The target is immunity protein Imm1 from Pseudonocardiaceae.

Target sequence: MTVGYVLDVAYRHGQPVTHLRTDADVDAFVDLLLDPDLDPRYRAATAYAVDERTDTEGLKHELLIGVNPATGRGAVRYTGDEGTWYIAGGDVDPVGAVVFPYFGVPAEFPADAEVPVDLVRRALRGLLAGCGARPEADGLVWVETD

Starting antibody Fv, numbered sequentially along each chain: VH: QVQLKESGPGLVAPSQSLSITCTVSGFPLIYNNVNWVRQPPGKGLEWLGMILNLGQLVYNSALKSRLSISKDNSKSQVFLKMNSLHTDDTARYYCARLNDDFFLYWGQGTTLTVSS VL: DIQMTQSPASLSASVGETVTITCRASGNVGKYLAWYQQKQGKSPQLLVYYANKLEDGVPSRFSGSGSGTQYSLKINSLQPEDFGSYYCQHSGEDSYTFGGGTKLEIK

Predicted structure:
Amino acid sequence: MTVGYVLDVAYRHGQPVTHLRTDADVDAFVDLLLDPDLDPRYRAATAYAVDERTDTEGLKHELLIGVNPATGRGAVRYTGDEGTWYIAGGDVDPVGAVVFPYFGVPAEFPADAEVPVDLVRRALRGLLAGCGARPEADGLVWVETD
Amino acid sequence: QVQLKESGPGLVAPSQSLSITCTVSGFPLIYNNVNWVRQPPGKGLEWLGMILNLGQLVYNSALKSRLSISKDNSKSQVFLKMNSLHTDDTARYYCARLNDDFFLYWGQGTTLTVSS
Amino acid sequence: DIQMTQSPASLSASVGETVTITCRASGNVGKYLAWYQQKQGKSPQLLVYYANKLEDGVPSRFSGSGSGTQYSLKINSLQPEDFGSYYCQHSGEDSYTFGGGTKLEIK
């Protein structure tokens, strides 16, 4: 239990950040992004692990996720002090791009970044459990971006 | 309370560059967008561009070659630069924030006059 | 690139009258249309969003309607504070386009 840490997530213009405190909250949020009734412009989110008690500024990490409700697949990118990494899925998208609508604007990932959405869930849970460190969990293969 | 406030030079000569600052309060830039919109005297509104929370930039395609938007999250400031000014760039310049895809919050605007 | 054609460009009306302002899009804009009021010397104010939803604090005498490429703003029983300029606006995925505006003047 990570006392005092939550994930702050942002996925829509001008809305308050969503606070995710538990693995169940993470799963419910991913389910929200996968809901076919959610406006299709909002299929990606940024997440930050913050210590709710200290209310600190100047976050040093960022997790970008995307999901596609039609395919049940997504992508993950982590940025920290030492660099930027994505989770590799191994398969190359036939059209050569992995793209999710982020606030209505294309968020692009490397061609081999598409993964089952379960890995998106694991990455978010790992971000929370690691208090903002790059997530470690079964099946997460991180590749540094150029 | 959400607020945006523009500040700029007021008067600039043709062919020079414009720099306008939008100072925001009541919301953090790391989670939010800021947009620039201008209005020439007696004319309509023209969207110029947007900076998203990740720093992604979207520009009005007609003006893209002359525009540069940037921000400093820690100072709660967004910057608009426009190069190669013409007298046609004389306008009131606003910064604004989207809520649910539409401009709910606007600054008071700052007037730029481009004149020799 | 969606173009927004707003009509009329100028309109004179008396207090108590009902007026309608129209906005035509060059392509289907769906729900991504808004209306703004701008009083002389002031910033624009959002009136209607998602084509027909009234922003909080906007009097019920304002209403938005339309779909596809044709949209209208209706103002019932005009009040003195309603005179000013009105703009429609389309929110695209990577562009935001305003109509040319309608100046509503007291007759």
């Amino acid at each position: 239990m990570t006392v005092g840490y939550v994930l702050d997530v942002a996925y829509r213009h001008g809305q308050p950040v969503t606070h995710l405190r538990t693995d169940a909250d993470v799963d419910a949020f991913v389910d929200l992004l996968l809901d076919p009734d959610l406006d299709p412009r909002y299929r990606a989110a940024t997440a930050y692990a913050v210590d709710e008690r200290t209310d600190t500024e100047g976050l040093k990490h960022e997790l970008l996720i995307g999901v596609n409700p039609a395919t049940g697949r997504g992508a993950v990118r982590y940025t920290g002090d030492e660099g930027t990494w994505y989770i590799a899925g191994g398969d190359v998208d036939p059209v050569g791009a992995v793209v999710f609508p982020y606030f209505g604007v294309p968020a692009e990932f490397p061609a081999d970044a598409e993964v089952p959405v379960d890995l998106v869930r694991r990455a978010l849970r790992g971000l929370l459990a690691g208090c903002g460190a790059r997530p470690e969990a079964d099946g997460l293969v991180w590749v540094e971006t150029d | 309370q959400v607020q945006l406030k523009e500040s700029g030079p007021g008067l600039v000569a043709p062919s020079q560059s414009l720099s306008i600052t939008c100072t925001v309060s009541g919301f953090p830039l790391i989670y939010n967008n800021v947009n620039w919109v201008r209005q020439p005297p007696g004319k309509g509104l023209e969207w110029l561009g947007m900076i998203l929370n990740l720093g992604q930039l979207v520009y009005n395609s007609a003006l893209k070659s002359r525009l540069s938007i940037s921000k400093d999250n820690s100072k709660s400031q967004v910057f608009l630069k426009m190069n190669s000014l013409h007298t046609d760039d004389t306008a009131r310049y606003y910064c604004a924030r989207l809520n649910d895809d539409f401009f709910l919050y606007w600054g008071q605007g700052t007037t730029l006059t481009v004149s020799s | 690139d969606i173009q927004m054609t707003q009509s009329p460009a100028s309109l004179s009306a008396s207090v108590g009258e009902t007026v309608t302002i129209t906005c035509r899009a060059s392509g289907n804009v769906g729900k991504y249309l808004a209306w703004y009021q701008q009083k002389q010397g002031k910033s624009p104010q959002l009136l209607v969003y998602y084509a027909n939803k009234l922003e909080d604090g906007v009097p019920s005498r304002f209403s938005g309607s339309g779909s596809g490429t044709q949209y209208s703003l209706k103002i019932n029983s005009l009040q003195p504070e309603d005179f000013g300029s009105y703009y429609c606006q389309h929110s695209g995925e990577d562009s935001y386009t305003f109509g040319g505006g309608t100046k509503l003047e007291i007759k």

All structures and binding changes here are computed predictions, not measurements.

## Design 1: VL E93W

With VL E93W introduced, predicted affinity rises, and this becomes the running best. VL Glu93 only grazes the target, whereas tryptophan lies against target Pro40, Arg41, Pro101 and Gly104. Its broad ring likely suits the prolines well enough to outweigh a lost hydrogen bond from VH Asn99 and a lost salt bridge from VL Lys31.

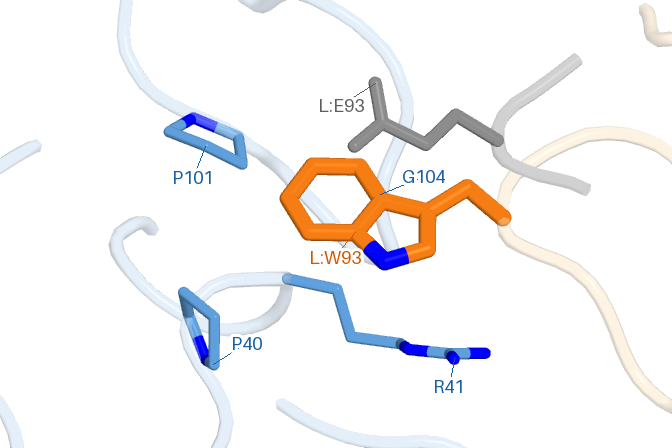
VL E93W (old side chain gray, new orange) with target Pro40, Arg41, Pro101 and Gly104 (blue). The close-ups each come from a single predicted structure, whose polar contacts are dashed; a bond that most other predictions lack is treated as absent in the text.

## Design 2: VH N33F, VH D100Q, VL D94E

For this triple variant, predicted binding improves, and all three mutations carry forward. VH Phe33 keeps the asparagine's contact with target Phe103 but loses its hydrogen bond to target His13. VH Gln100 gives up a bond to target Gln15, while the longer VL Glu94 reaches target Val105. Better packing may compensate for the lost bonds, but no single mutation can take the credit.

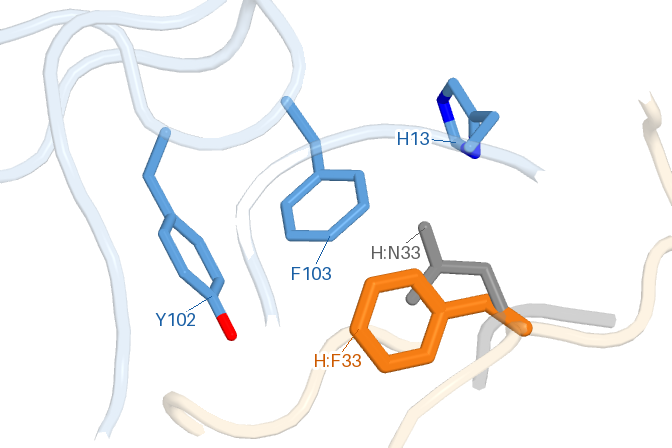
VH N33F with target His13, Tyr102 and Phe103.

## Design 3: VH I30L, VH L54N, VL G30D

The binder carrying these mutations is predicted to bind far worse than the running best. VH residue 30 still rests against target Tyr48, and VL residue 30 makes no lasting contact either way. VH Asn54 loses the leucine's contacts with target Thr46 and Leu64, making it the main suspect, though this design cannot isolate it.

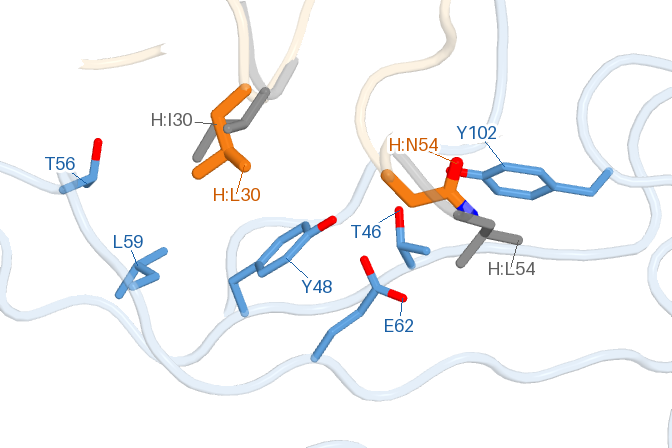
VH L54N and I30L with target Thr46, Tyr48 and Tyr102, the old binder overlaid on the new pose.

## Design 4: VL Y96D

With VL Y96D, predicted affinity falls, so the tyrosine stays. It only brushes target His13, and aspartate makes no steady contact. That small difference hardly explains the drop; perhaps the ring supports neighbouring binder loops.

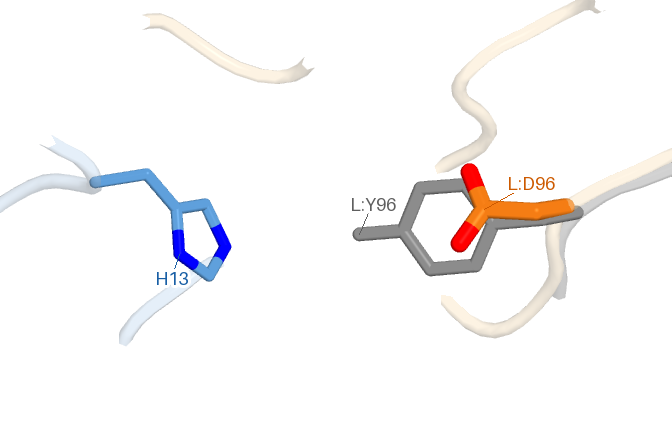
VL Y96D with target His13.

## Design 5: VH N53K, VH Q56Y, VL E94M

For this variant, modelled binding deteriorates sharply. In the running best, VH Asn53 hydrogen-bonds to target Tyr48, VH Gln56 bonds to the backbone of target Pro106, and both VH Gln56 and VL Glu94 touch target Val105. Larger side chains might disrupt this arrangement, but the variant cannot be placed reliably, so its contacts are unknown.

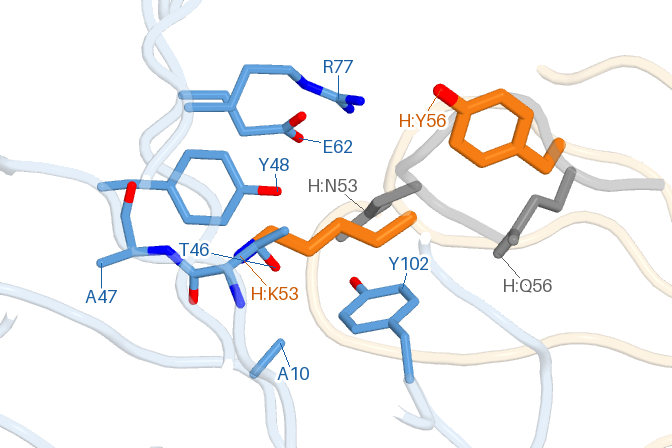
VH Q56Y and N53K overlaid on the earlier pose, with target Tyr48, Glu62, Arg77 and Tyr102.

## Design 6: VH L54N

Carrying VH L54N alone, the binder falls far short of the running best in predicted binding. Leucine nestles among target Thr46, Leu64 and Tyr102, while asparagine keeps only the tyrosine contact. New hydrogen bonds from VH Asn53 do not rescue it. This patch of target strands appears to need a hydrophobic partner, and the mutation is enough to account for design 3.

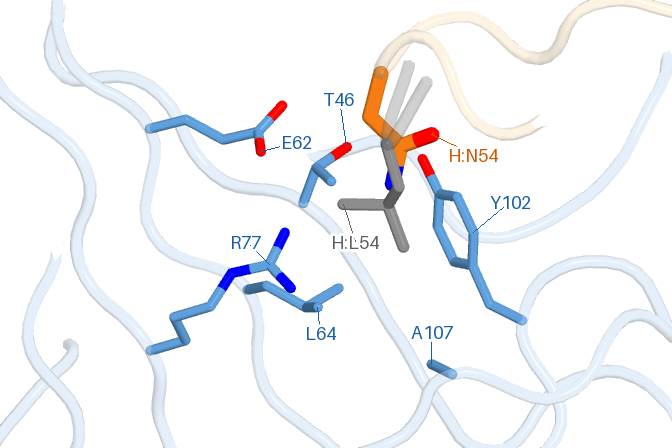
VH L54N with target Thr46, Leu64 and Tyr102.

## Design 7: VH L98N

With VH L98N, predicted affinity drops steeply. VH Leu98, in CDR-H3, sits against target His13, and the asparagine variant has no dependable bound model. A smaller, polar side chain may cover the histidine ring poorly or unsettle the binder's loop.

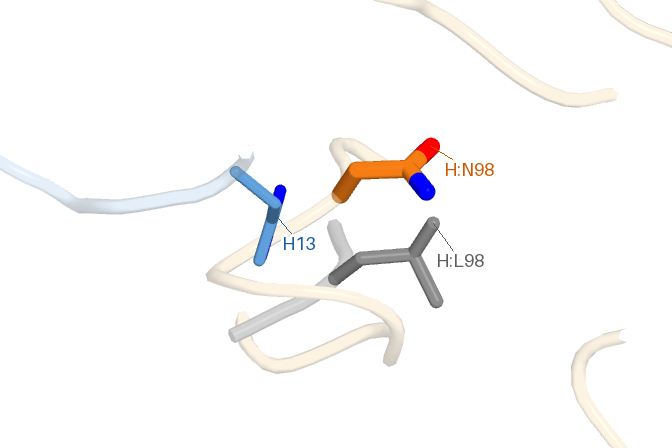
VH L98N with target His13.

## Design 8: VH N32D

For the VH N32D variant, binding is expected to stay about the same, so the mutation is not kept. Asparagine skims target Gly14 and Gln15, while aspartate hydrogen-bonds to target His13 and the Gly14 backbone. Those bonds may only repay the cost of stripping water from a charged group.

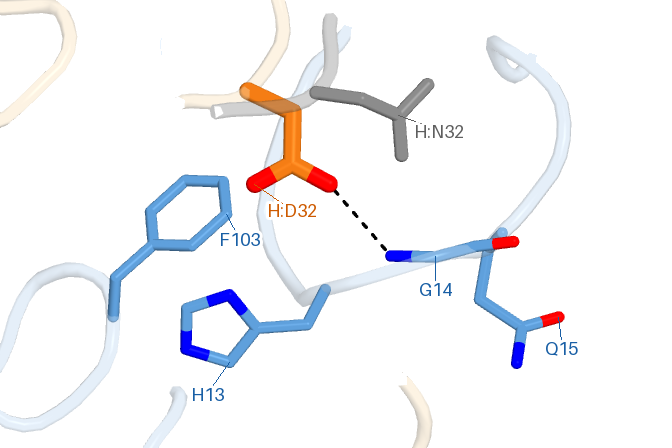
VH N32D with target His13, Gly14 and Gln15.

## Design 9: VH N53S, VL S91M, VL Y96W

This triple mutant is predicted to underperform the running best by a wide margin. Beforehand, VH Asn53 hydrogen-bonds to target Tyr48, the VL Ser91 backbone bonds to target Arg41, and VL Tyr96 lightly touches target His13. Two bulkier residues could crowd CDR-L3, but without a trustworthy bound structure the cause remains open.

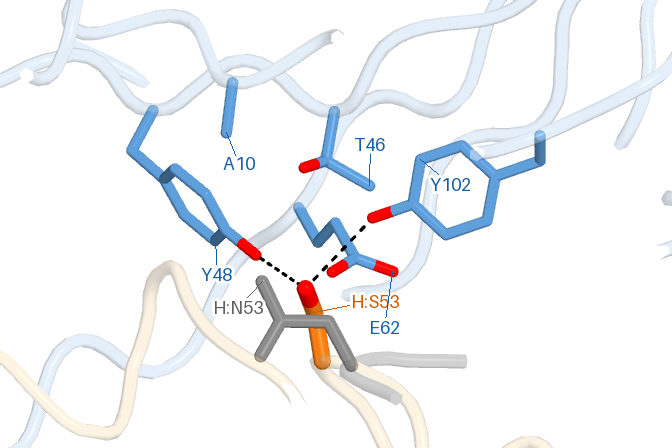
VH N53S with target Thr46, Tyr48 and Tyr102.

## Design 10: VH P28E, VL Y32D

With VH P28E and VL Y32D introduced, predicted affinity rises, giving a new running best. VL Tyr32 lies against target Asp39 and Arg41, hydrogen-bonding to the former. Aspartate instead forms a salt bridge with that arginine, and another appears between VH Asp101 and target Arg12.

These charge pairs plausibly outweigh two unfavourable approaches: VL Asp32 is near target Asp39, and VH Glu28, replacing a proline with no steady contact, is near target Asp55. Neither mutation is tested alone.

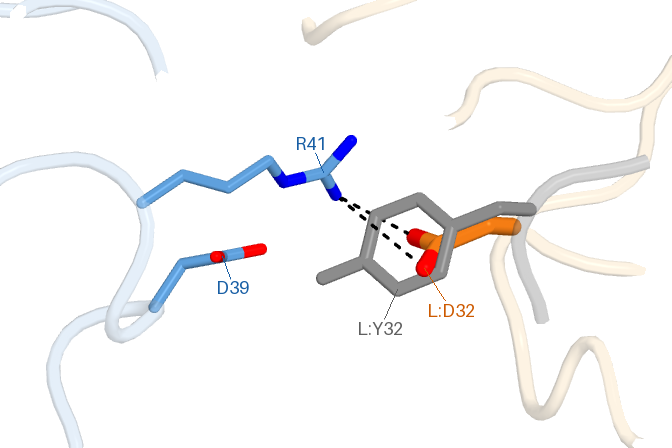
VL Y32D with target Asp39 and Arg41.

## Design 11: VH I30L

For the VH I30L variant, predicted binding is essentially unchanged, and isoleucine stays. Both isomers lean on target Tyr48, suggesting that hydrophobic contact matters more here than branching. Elsewhere, VH Glu28 gains a hydrogen bond to target Thr56 and VH Asp101 loses its salt bridge.

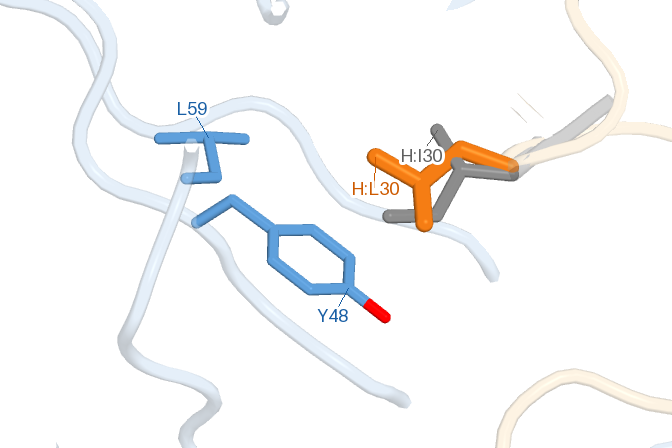
VH I30L with target Tyr48 and Leu59.

## Design 12: VH N32M, VH D101N

The binder carrying this pair trails far behind the running best in predicted binding. In the running best, VH Asn32 hydrogen-bonds to the backbone of target Gly14, while VH Asp101 pairs with target Arg12 and bonds to target Tyr42. Methionine lacks the amide and asparagine lacks the charge, so either could be responsible. The new complex is too uncertain to tell.

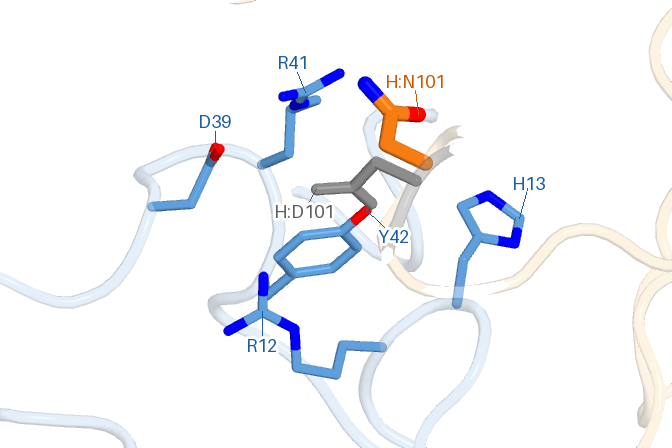
VH D101N overlaid on the earlier pose, with target Arg12, Asp39 and Tyr42.

## Design 13: VH F33A, VH L52T, VL W93L

With these three mutations, predicted affinity holds roughly steady, and none is kept. VH Ala33 loses target Phe103, VH Thr52 keeps target Val105 but loses Tyr102, and VL Leu93 retains only target Arg41. VH Asn53 now settles against target Tyr102 and Phe103, which may compensate, though the contacts do not fully explain the tolerance.

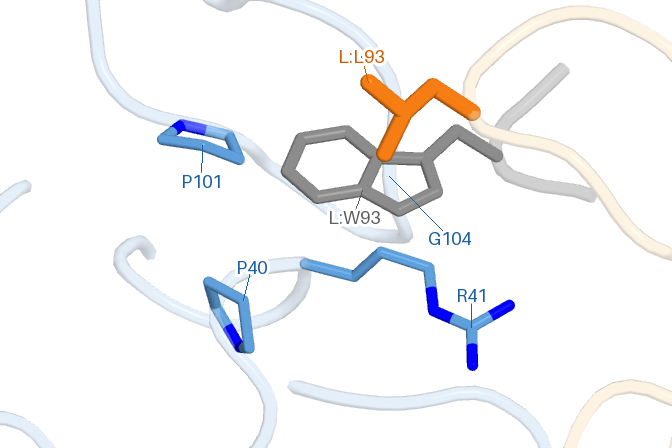
VL W93L with target Pro40, Arg41, Pro101 and Gly104.

## Design 14: VL E94L

For the VL E94L variant, modelled binding hardly moves, so glutamate remains. Both side chains rest on target Val105, which suggests that this contact uses the glutamate's carbon chain and does not need its charge.

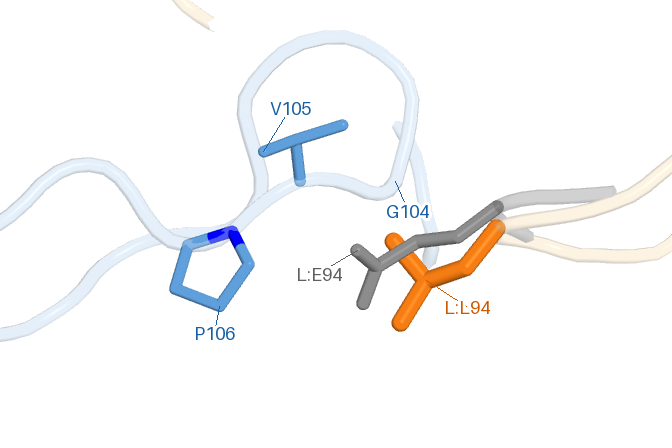
VL E94L with target Gly104, Val105 and Pro106.

## Design 15: VL W93A, VL Y96T

This double mutant is predicted to bind far more weakly than the running best. It removes the tryptophan spanning target Pro40, Arg41, Pro101 and Gly104, along with the tyrosine that now hydrogen-bonds to target His13. No reliable placement emerges. Losing both rings probably strips too much surface from CDR-L3, but their shares cannot be separated.

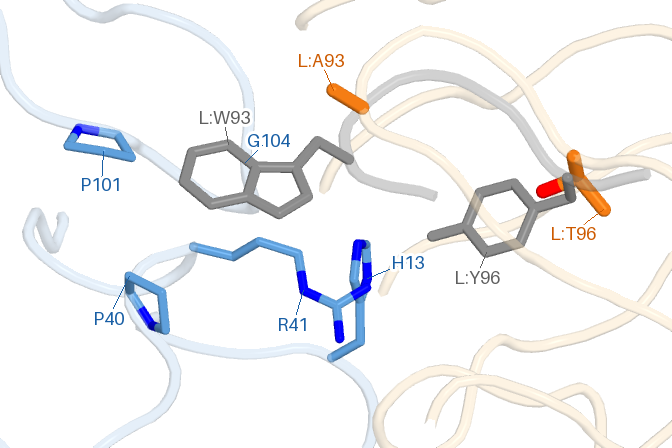
VL W93A and Y96T overlaid on the earlier pose, with target His13, Pro40, Arg41 and Pro101.

## Design 16: VH L52I

With VH L52I, computed affinity stays about level, and leucine is retained. Either isomer contacts target Tyr102 and Val105, so this hydrophobic spot seems undemanding about shape.

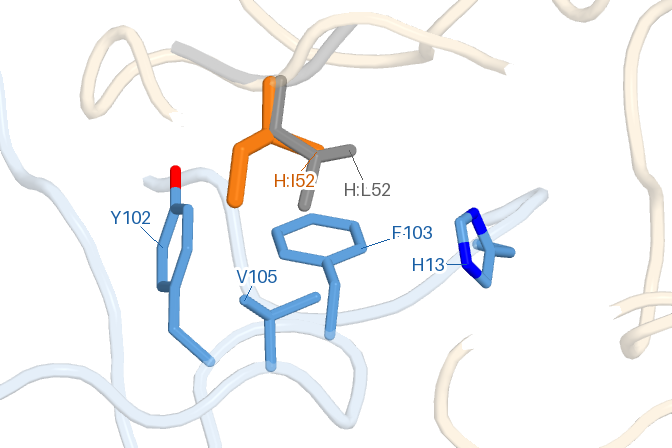
VH L52I with target Tyr102, Phe103 and Val105.

## What Imm1 wants from a binder

Design 10 is the overall best, with a confidently modelled interface and far better predicted binding than the start. It carries VH P28E, N33F and D100Q, plus VL Y32D, E93W and D94E.

Final sequence: VH: QVQLKESGPGLVAPSQSLSITCTVSGFELIYNFVNWVRQPPGKGLEWLGMILNLGQLVYNSALKSRLSISKDNSKSQVFLKMNSLHTDDTARYYCARLNQDFFLYWGQGTTLTVSS VL: DIQMTQSPASLSASVGETVTITCRASGNVGKDLAWYQQKQGKSPQLLVYYANKLEDGVPSRFSGSGSGTQYSLKINSLQPEDFGSYYCQHSGWESYTFGGGTKLEIK

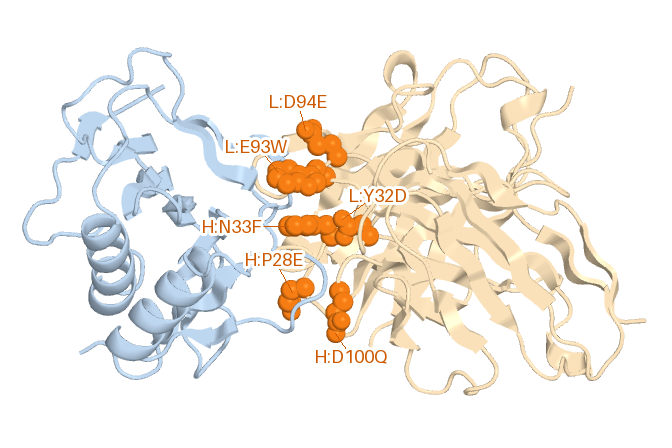
The final complex, with the target pale blue, the binder pale orange and mutated side chains as orange spheres.

The predictions most clearly favor hydrophobic side chains at VH Leu54, against target Thr46, Leu64 and Tyr102, and at VH Leu98, against target His13. They also prefer tryptophan to glutamate at VL 93, beside target Pro40 and Pro101, and tyrosine to aspartate at VL 96. Combined mutations suggest, less firmly, a preference for acidic residues at VL 32 and VH 101, facing target Arg41 and Arg12 respectively.

There is predicted latitude for leucine or isoleucine at VH 30 and 52, asparagine or aspartate at VH 32, and glutamate or leucine at VL 94. The predictions argue against putting a small polar residue such as asparagine at VH 54 or 98, removing both rings at VL 93 and 96, or giving up the VH Asn32 amide and VH Asp101 charge together.